# Shaping a nanobody against a zinc resistance-associated protein

The target is a zinc resistance-associated protein from Pseudomonadota, and the binder is a nanobody of 122 residues.

Target sequence: MMGQYGGGMPWMGAGMGPGMAGSYTMMPWAPPGLTSEQVQKIGQLQTESAARNRGLMQQAWEVQARLNGLYTADKRDWNEIRTASRTLFDLQRQQMDAMIDMQQKIDGLLTDSQRQEISRAWRGYGWMGAN

Starting nanobody: DVQLVESGGGSVQAGGSLRLSCAASGRISSFEVLAWFRQAPGKEREFVVAIIQSDGDTSYADSVKGRFTISVDNAKDTVYLQMNSLKPEDTAVYYCAASKNAWPTVGTKIYWGLGTQVTVSS

The predicted pose of the binder on its target:
Amino acid sequence: MMGQYGGGMPWMGAGMGPGMAGSYTMMPWAPPGLTSEQVQKIGQLQTESAARNRGLMQQAWEVQARLNGLYTADKRDWNEIRTASRTLFDLQRQQMDAMIDMQQKIDGLLTDSQRQEISRAWRGYGWMGAN
Amino acid sequence: DVQLVESGGGSVQAGGSLRLSCAASGRISSFEVLAWFRQAPGKEREFVVAIIQSDGDTSYADSVKGRFTISVDNAKDTVYLQMNSLKPEDTAVYYCAASKNAWPTVGTKIYWGLGTQVTVSS
Repeated sequence: MMGQYGGGMPWMGAGMGPGMAGSYTMMPWAPPGLTSEQVQKIGQLQTESAARNRGLMQQAWEVQARLNGLYTADKRDWNEIRTASRTLFDLQRQQMDAMIDMQQKIDGLLTDSQRQEISRAWRGYGWMGAN
Repeated sequence: DVQLVESGGGSVQAGGSLRLSCAASGRISSFEVLAWFRQAPGKEREFVVAIIQSDGDTSYADSVKGRFTISVDNAKDTVYLQMNSLKPEDTAVYYCAASKNAWPTVGTKIYWGLGTQVTVSS
């Protein structure tokens, strides 16, 4: 069920939601033992990802406003409705790609031991099959 | 059911300022996103600015950056848009909008205001 877990993306903080936590600088999956250089680089990646997400979200809001106008018009243009709906789904795909891109870059900054700790944290949160 | 009502529109000379208000009939703090859109005659409704309430992050359209500022008064359940250095190109009906979700999907309910006219003469 959408929104019941109080969260933004599960990757960025299980149990945290857009209306509950609000900070993109919090990383509950962060392994112990990050160096100051790793923390700095991770923060830069998170900042870049947030900027990309804001751009995609702005576009998604514009497409949703267009869909609202198309459905409420006296004469519906079904071709334009289909096109705008497909655009909204593609923006969601781009958001997922941006999140995965950030995760991949962060993973590349870690040691093997740190990666193992992240894997244990993800299994503990049940990201793929939450109960 | 929350209703949004804009006010503060009007006519102003280029270079002037206006402040728009959007009063909510319910608790505005229950929304994750508060936003302003505008629609000029013959054009599609376009994004102006949004604020994510949980972290205060804002996103402005390039055409209004540095001139427009969004603010929120949760105690009064009101969203504001301060518009400075107005240009004739800013002439439009301005709408406030709100959503419980930051990312809209099919089925996301968006709460729209009725709109307020802003006219900027040269």

Residues are numbered sequentially along each chain, not by an antibody scheme. All structures and outcomes here come from computation, with no experimental measurement.

The starting nanobody lies against a mostly helical surface. Its Val33, Phe37, Ser99, Pro104 and Ile110 gather around target Trp61, while Trp103 in CDR3 reaches target Leu56, Met57, Ala60, Leu91, Gln92 and Gln95. In CDR2, Asp57 forms a salt bridge with target Arg54.

Each design makes replacements in the baseline, the best nanobody so far, and is compared with it.

## 1. Ser54 to Arg, Ile110 to Asn

Predicted affinity is lower. In the baseline, Ser54 hydrogen-bonds to the backbone of target Pro18, and Ile110 rests on target Trp61 and Gln64. The variant has no reliable pose. Polar Asn may cover the indole ring poorly, but Arg could equally be responsible. The starting design stays.

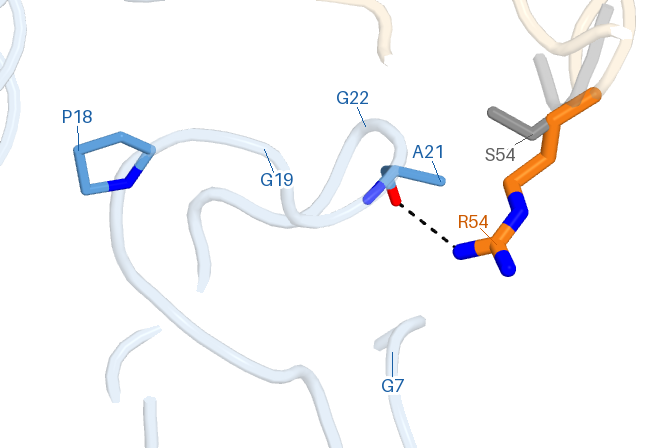
Ser54 to Arg near target Pro18, Gly19 and Ala21, with the old side chain gray, the new one orange and the target blue. Only one of the repeated predictions is pictured each time, with dashes for its possible hydrogen bonds; the text counts only contacts that most of the models share.

## 2. Val33 to Tyr, Ala50 to Tyr

The modelled interaction gets stronger. Tyr33 keeps Val's contact with target Trp61, and Tyr50 reaches target Met57, where Ala made no lasting contact. Aromatic rings pair well with methionine's polarizable side chain, which may explain the gain. Both tyrosines enter the baseline.

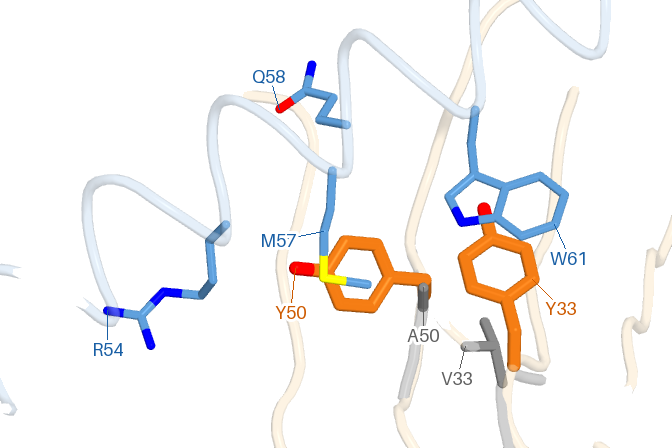
Ala50 to Tyr and Val33 to Tyr beside target Arg54, Met57, Gln58 and Trp61.

## 3. Ala102 to Tyr, Thr105 to Phe

This pair is expected to enhance affinity. Tyr102 retains Ala's backbone hydrogen bond to target Trp61, adds packing against target Gly17, Pro18, Ala21 and Met57, and hydrogen-bonds to target Asn53. Phe105, like Thr, only grazes the surface. The contacts point toward Tyr102, although its effect is not isolated. Both replacements carry forward.

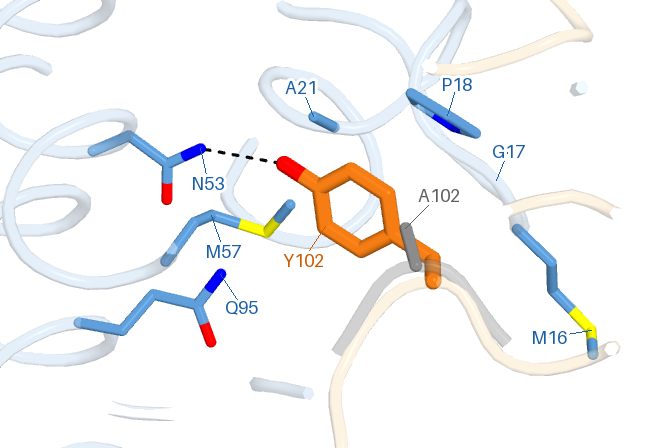
Ala102 to Tyr among target Gly17, Pro18, Ala21, Asn53 and Met57.

## 4. Asp57 to Gly, Thr58 to Glu

The design ranks lower and is set aside. Gly57 gives up the salt bridge to target Arg54, and Glu58 only brushes that arginine, as Thr did. Binder Ser59 also loses its packing there. Moving the negative charge one position along apparently does not substitute for the original pairing.

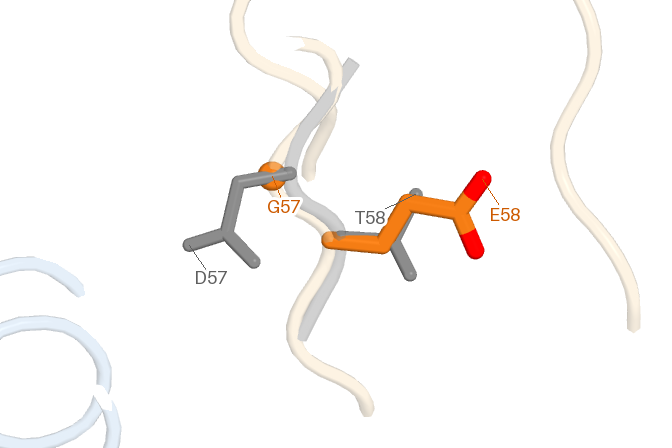
Asp57 to Gly and Thr58 to Glu, with the old binder overlaid on the new pose and no target residue near enough to draw.

## 5. Tyr102 to Val, Phe105 to Gly

The modelled interaction gets weaker, so both rings stay. Val102 keeps target Met57 and the backbone bond to target Trp61, but loses the loop contacts and the bond to target Asn53. Gly105 remains marginal, as Phe was. Tyrosine's reach probably matters, though glycine may also loosen CDR3.

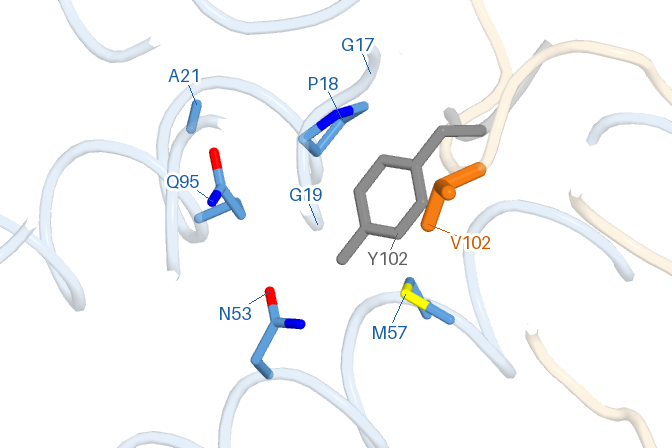
Tyr102 to Val near target Gly17, Pro18, Ala21, Asn53 and Met57.

## 6. Asp55 to Glu, Ser59 to Arg

Predicted affinity is far lower, and the pair is dropped. Baseline Asp55 touches target Gly19, while Ser59 lies against target Arg54 and hydrogen-bonds to target Gln58. A long, positive side chain beside that arginine could cause crowding and repulsion, but the variant's pose is too uncertain to confirm this.

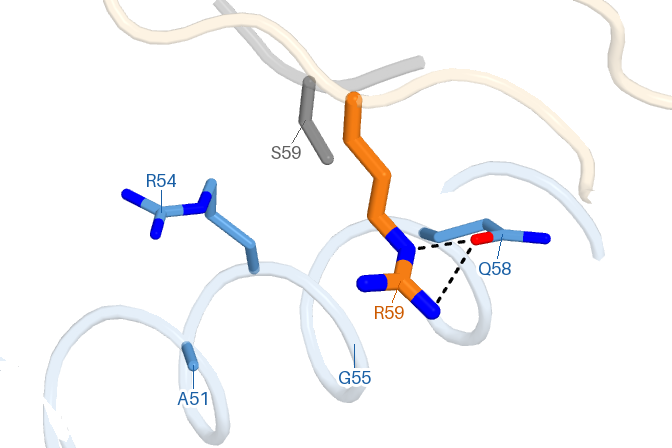
Ser59 to Arg beside target Arg54, Gly55 and Gln58.

## 7. Trp103 to Leu, Ile110 to Leu

These replacements are expected to reduce affinity sharply, and neither is kept. Trp103 spans target residues from Leu56 to Gln95 on neighbouring helical stretches, and Ile110 covers target Trp61 and Gln64. No dependable pose emerges. Leucine probably cannot fill the indole's space, though the altered branching at 110 may also count.

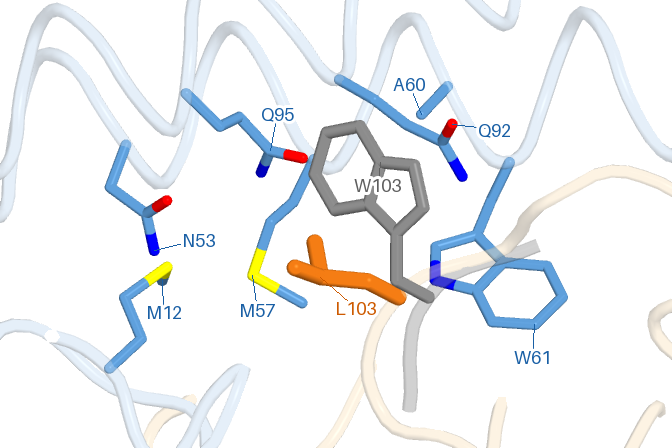
Trp103 to Leu among target Met57, Ala60, Trp61, Gln92 and Gln95.

## 8. Asp57 to Glu, Ile110 to Phe

The variant ranks far lower, leaving the baseline intact. Glu preserves the charge that pairs with target Arg54, and Phe preserves the hydrophobic character beside target Trp61, yet the complex cannot be modelled with confidence. Both are larger than the originals, so shape may matter at one or both sites.

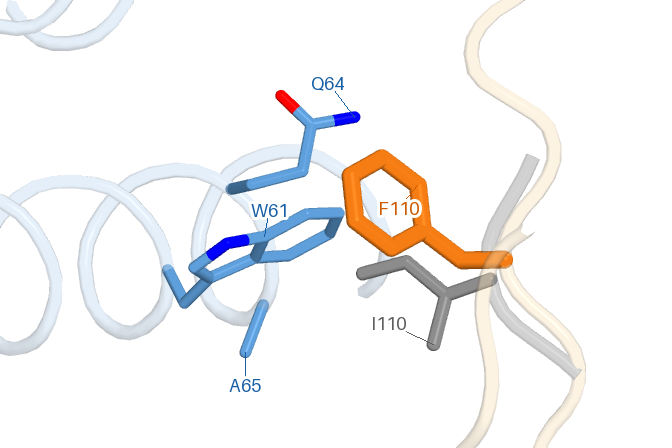
Ile110 to Phe, overlaid on the baseline pose, beside target Trp61, Gln64 and Ala65.

## 9. Tyr50 to Ala, Val106 to Phe

Predicted affinity is lower. Phe106 keeps Val's contact with target Ser85 and adds target Phe89, but Ala50 loses target Met57, and binder Ser59 lets go of target Arg54 and Gln58. Together with design 2, this suggests that Tyr50 is useful. The baseline holds.

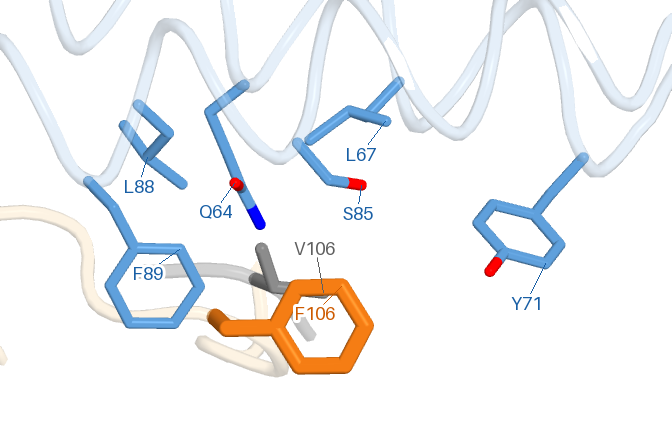
Val106 to Phe near target Ser85, Leu88 and Phe89.

## 10. Tyr33 to Asp, Tyr50 to Trp

The modelled interaction gets weaker, and both replacements are discarded. The pose shifts: Asp33 touches target Met57 as well as Trp61, and Trp50 extends from target Met57 to Arg54 and Trp61. However, hydrogen bonds to target Gln58 and Glu62 disappear. Placing a carboxylate against nonpolar side chains may cost more than the added packing returns.

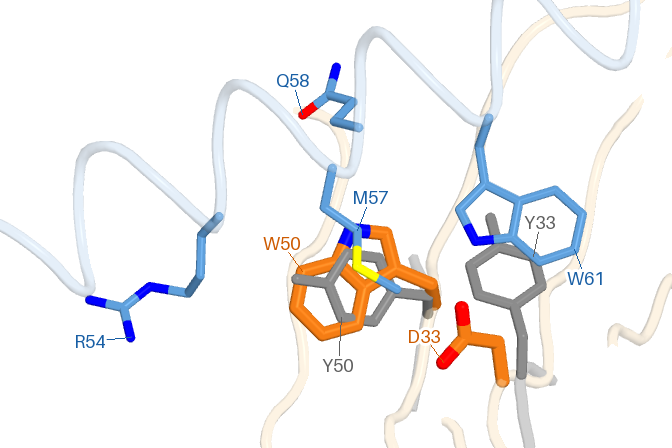
Tyr50 to Trp and Tyr33 to Asp beside target Arg54, Met57, Gln58 and Trp61.

## 11. Glu32 to Asn, Tyr33 to Ala, Thr58 to Ser

Predicted affinity is much higher, and all three replacements join the baseline. Asn32 loses Glu's faint contact with target Pro18, while Ser58, like Thr, only skims target Arg54. Ala33 still touches target Trp61, but the nanobody shifts so that its Ala35, Phe47 and Tyr50 also meet that ring.

A small, nonpolar residue at 33 plausibly lets the tryptophan settle deeper, though no replacement is tested alone. Hydrogen bonds to target Gln58 and Glu62 are lost here too, so they appear dispensable.

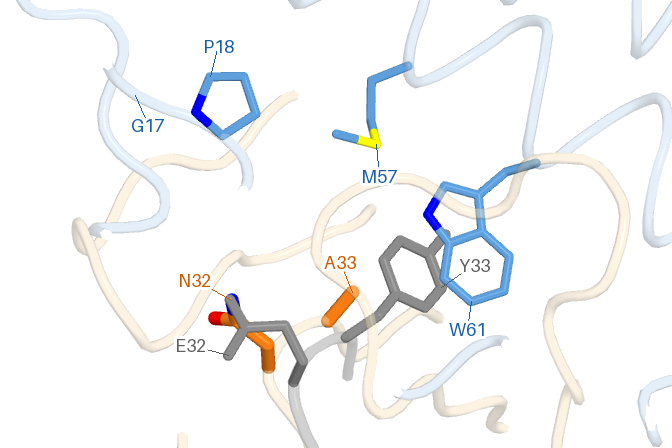
Tyr33 to Ala and Glu32 to Asn near target Gly17, Pro18, Met57 and Trp61.

## 12. Ala97 to Ile, Phe105 to Leu, Gly107 to Ile

This combination is expected to reduce affinity greatly and is not retained. In the shifted baseline, Ala97 touches target Trp61, Phe105 now lies against target Ala60, Leu91, Gln92 and Gln95, and Gly107 makes no stable contact. The variant's placement is unreliable. Crowding at 97, lost ring packing or a stiffer loop could each contribute.

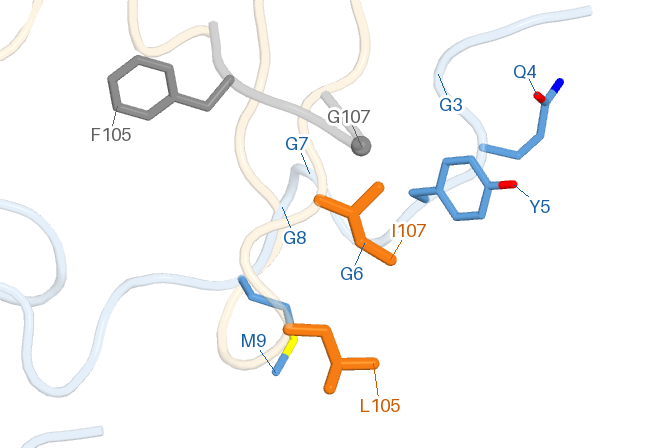
Phe105 to Leu and Gly107 to Ile, overlaid on the baseline pose, with target Gly3 through Met9.

## 13. Tyr50 to Glu, Asn101 to Arg

The design ranks far lower and yields no trustworthy pose. Baseline Tyr50 covers target Arg54, Met57 and Trp61, whereas Asn101 has no persistent partner. Glu might complement the arginine but would probably suit the nonpolar residues poorly, and the effect of Arg101 is unresolved. Neither is adopted.

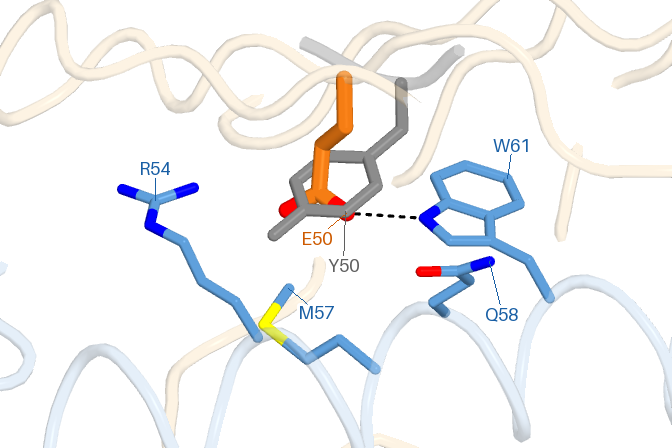
Tyr50 to Glu facing target Arg54, Met57, Gln58 and Trp61.

## 14. Ser54 to Lys, Ala98 to Leu, Trp103 to Met

The modelled interaction gets weaker, so the baseline stands. Lys54 gains only a glancing contact with target Ser23, and Leu98 stays at the edge of target Trp61. As the pose shifts, Met103 keeps target Met57 and Gln95 but loses Asn53 and Leu56. As in design 7, tryptophan's broad face seems hard to replace.

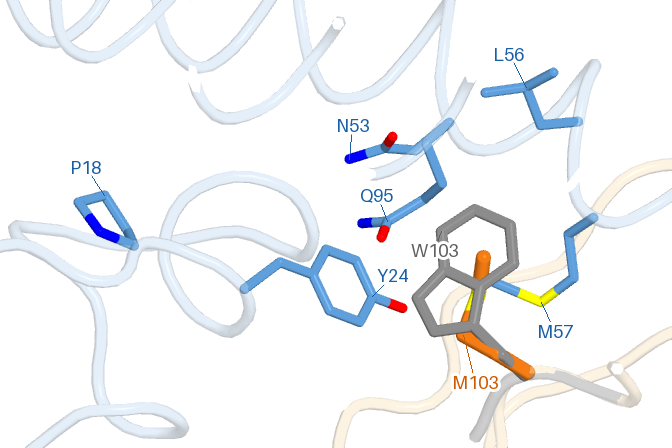
Trp103 to Met among target Asn53, Leu56, Met57 and Gln95.

## 15. Gly107 to Asp, Ile110 to Ala

Predicted affinity is lower, and the pair is left out. Both new residues make backbone hydrogen bonds to target Gln64, but the pose moves and binder Phe105 loses its own. Ala110 no longer reaches target Trp61, and binder Phe47 also leaves it. The new polar contacts apparently fail to offset uncovering the ring.

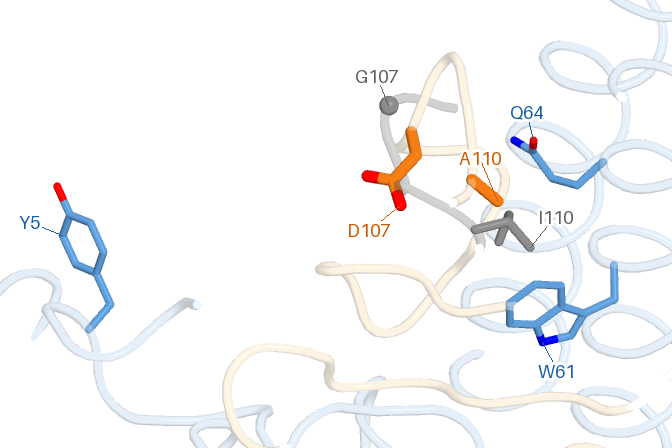
Ile110 to Ala and Gly107 to Asp near target Tyr5, Trp61 and Gln64.

## What the target wants from a binder

Design 11 is the best overall, with a confidently modelled interface and a predicted affinity far above the start. It carries Asn32, Ala33, Tyr50, Ser58, Tyr102 and Phe105.

Final nanobody: DVQLVESGGGSVQAGGSLRLSCAASGRISSFNALAWFRQAPGKEREFVVYIIQSDGDSSYADSVKGRFTISVDNAKDTVYLQMNSLKPEDTAVYYCAASKNYWPFVGTKIYWGLGTQVTVSS

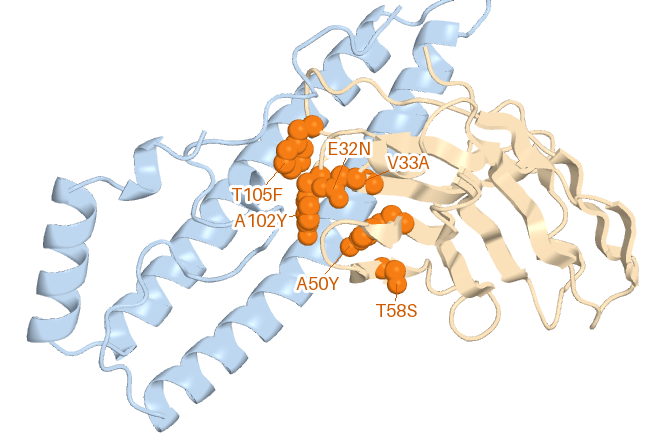
The final complex, with the target pale blue, the binder pale orange and side chains that differ from the start as orange spheres.

The predictions favor enclosing target Trp61 with small binder residues at 33, 35, 97 and 99, bordered by Phe37, Phe47, Tyr50, Pro104 and Ile110. They favor aromatic rings around target Met57, supplied by Tyr50, Tyr102 and Trp103, with Phe105 and Val106 extending toward target Leu88 through Gln95. At target Arg54, they favor the short, acidic Asp57 beside a small Ser59.

Because replacements come in groups, the cautions are inferences. The predictions argue against charge at binder positions 33 and 50, arginine at 59, smaller side chains at 102, 103 and 105, and replacing Asp57 or Ile110, even with something similar.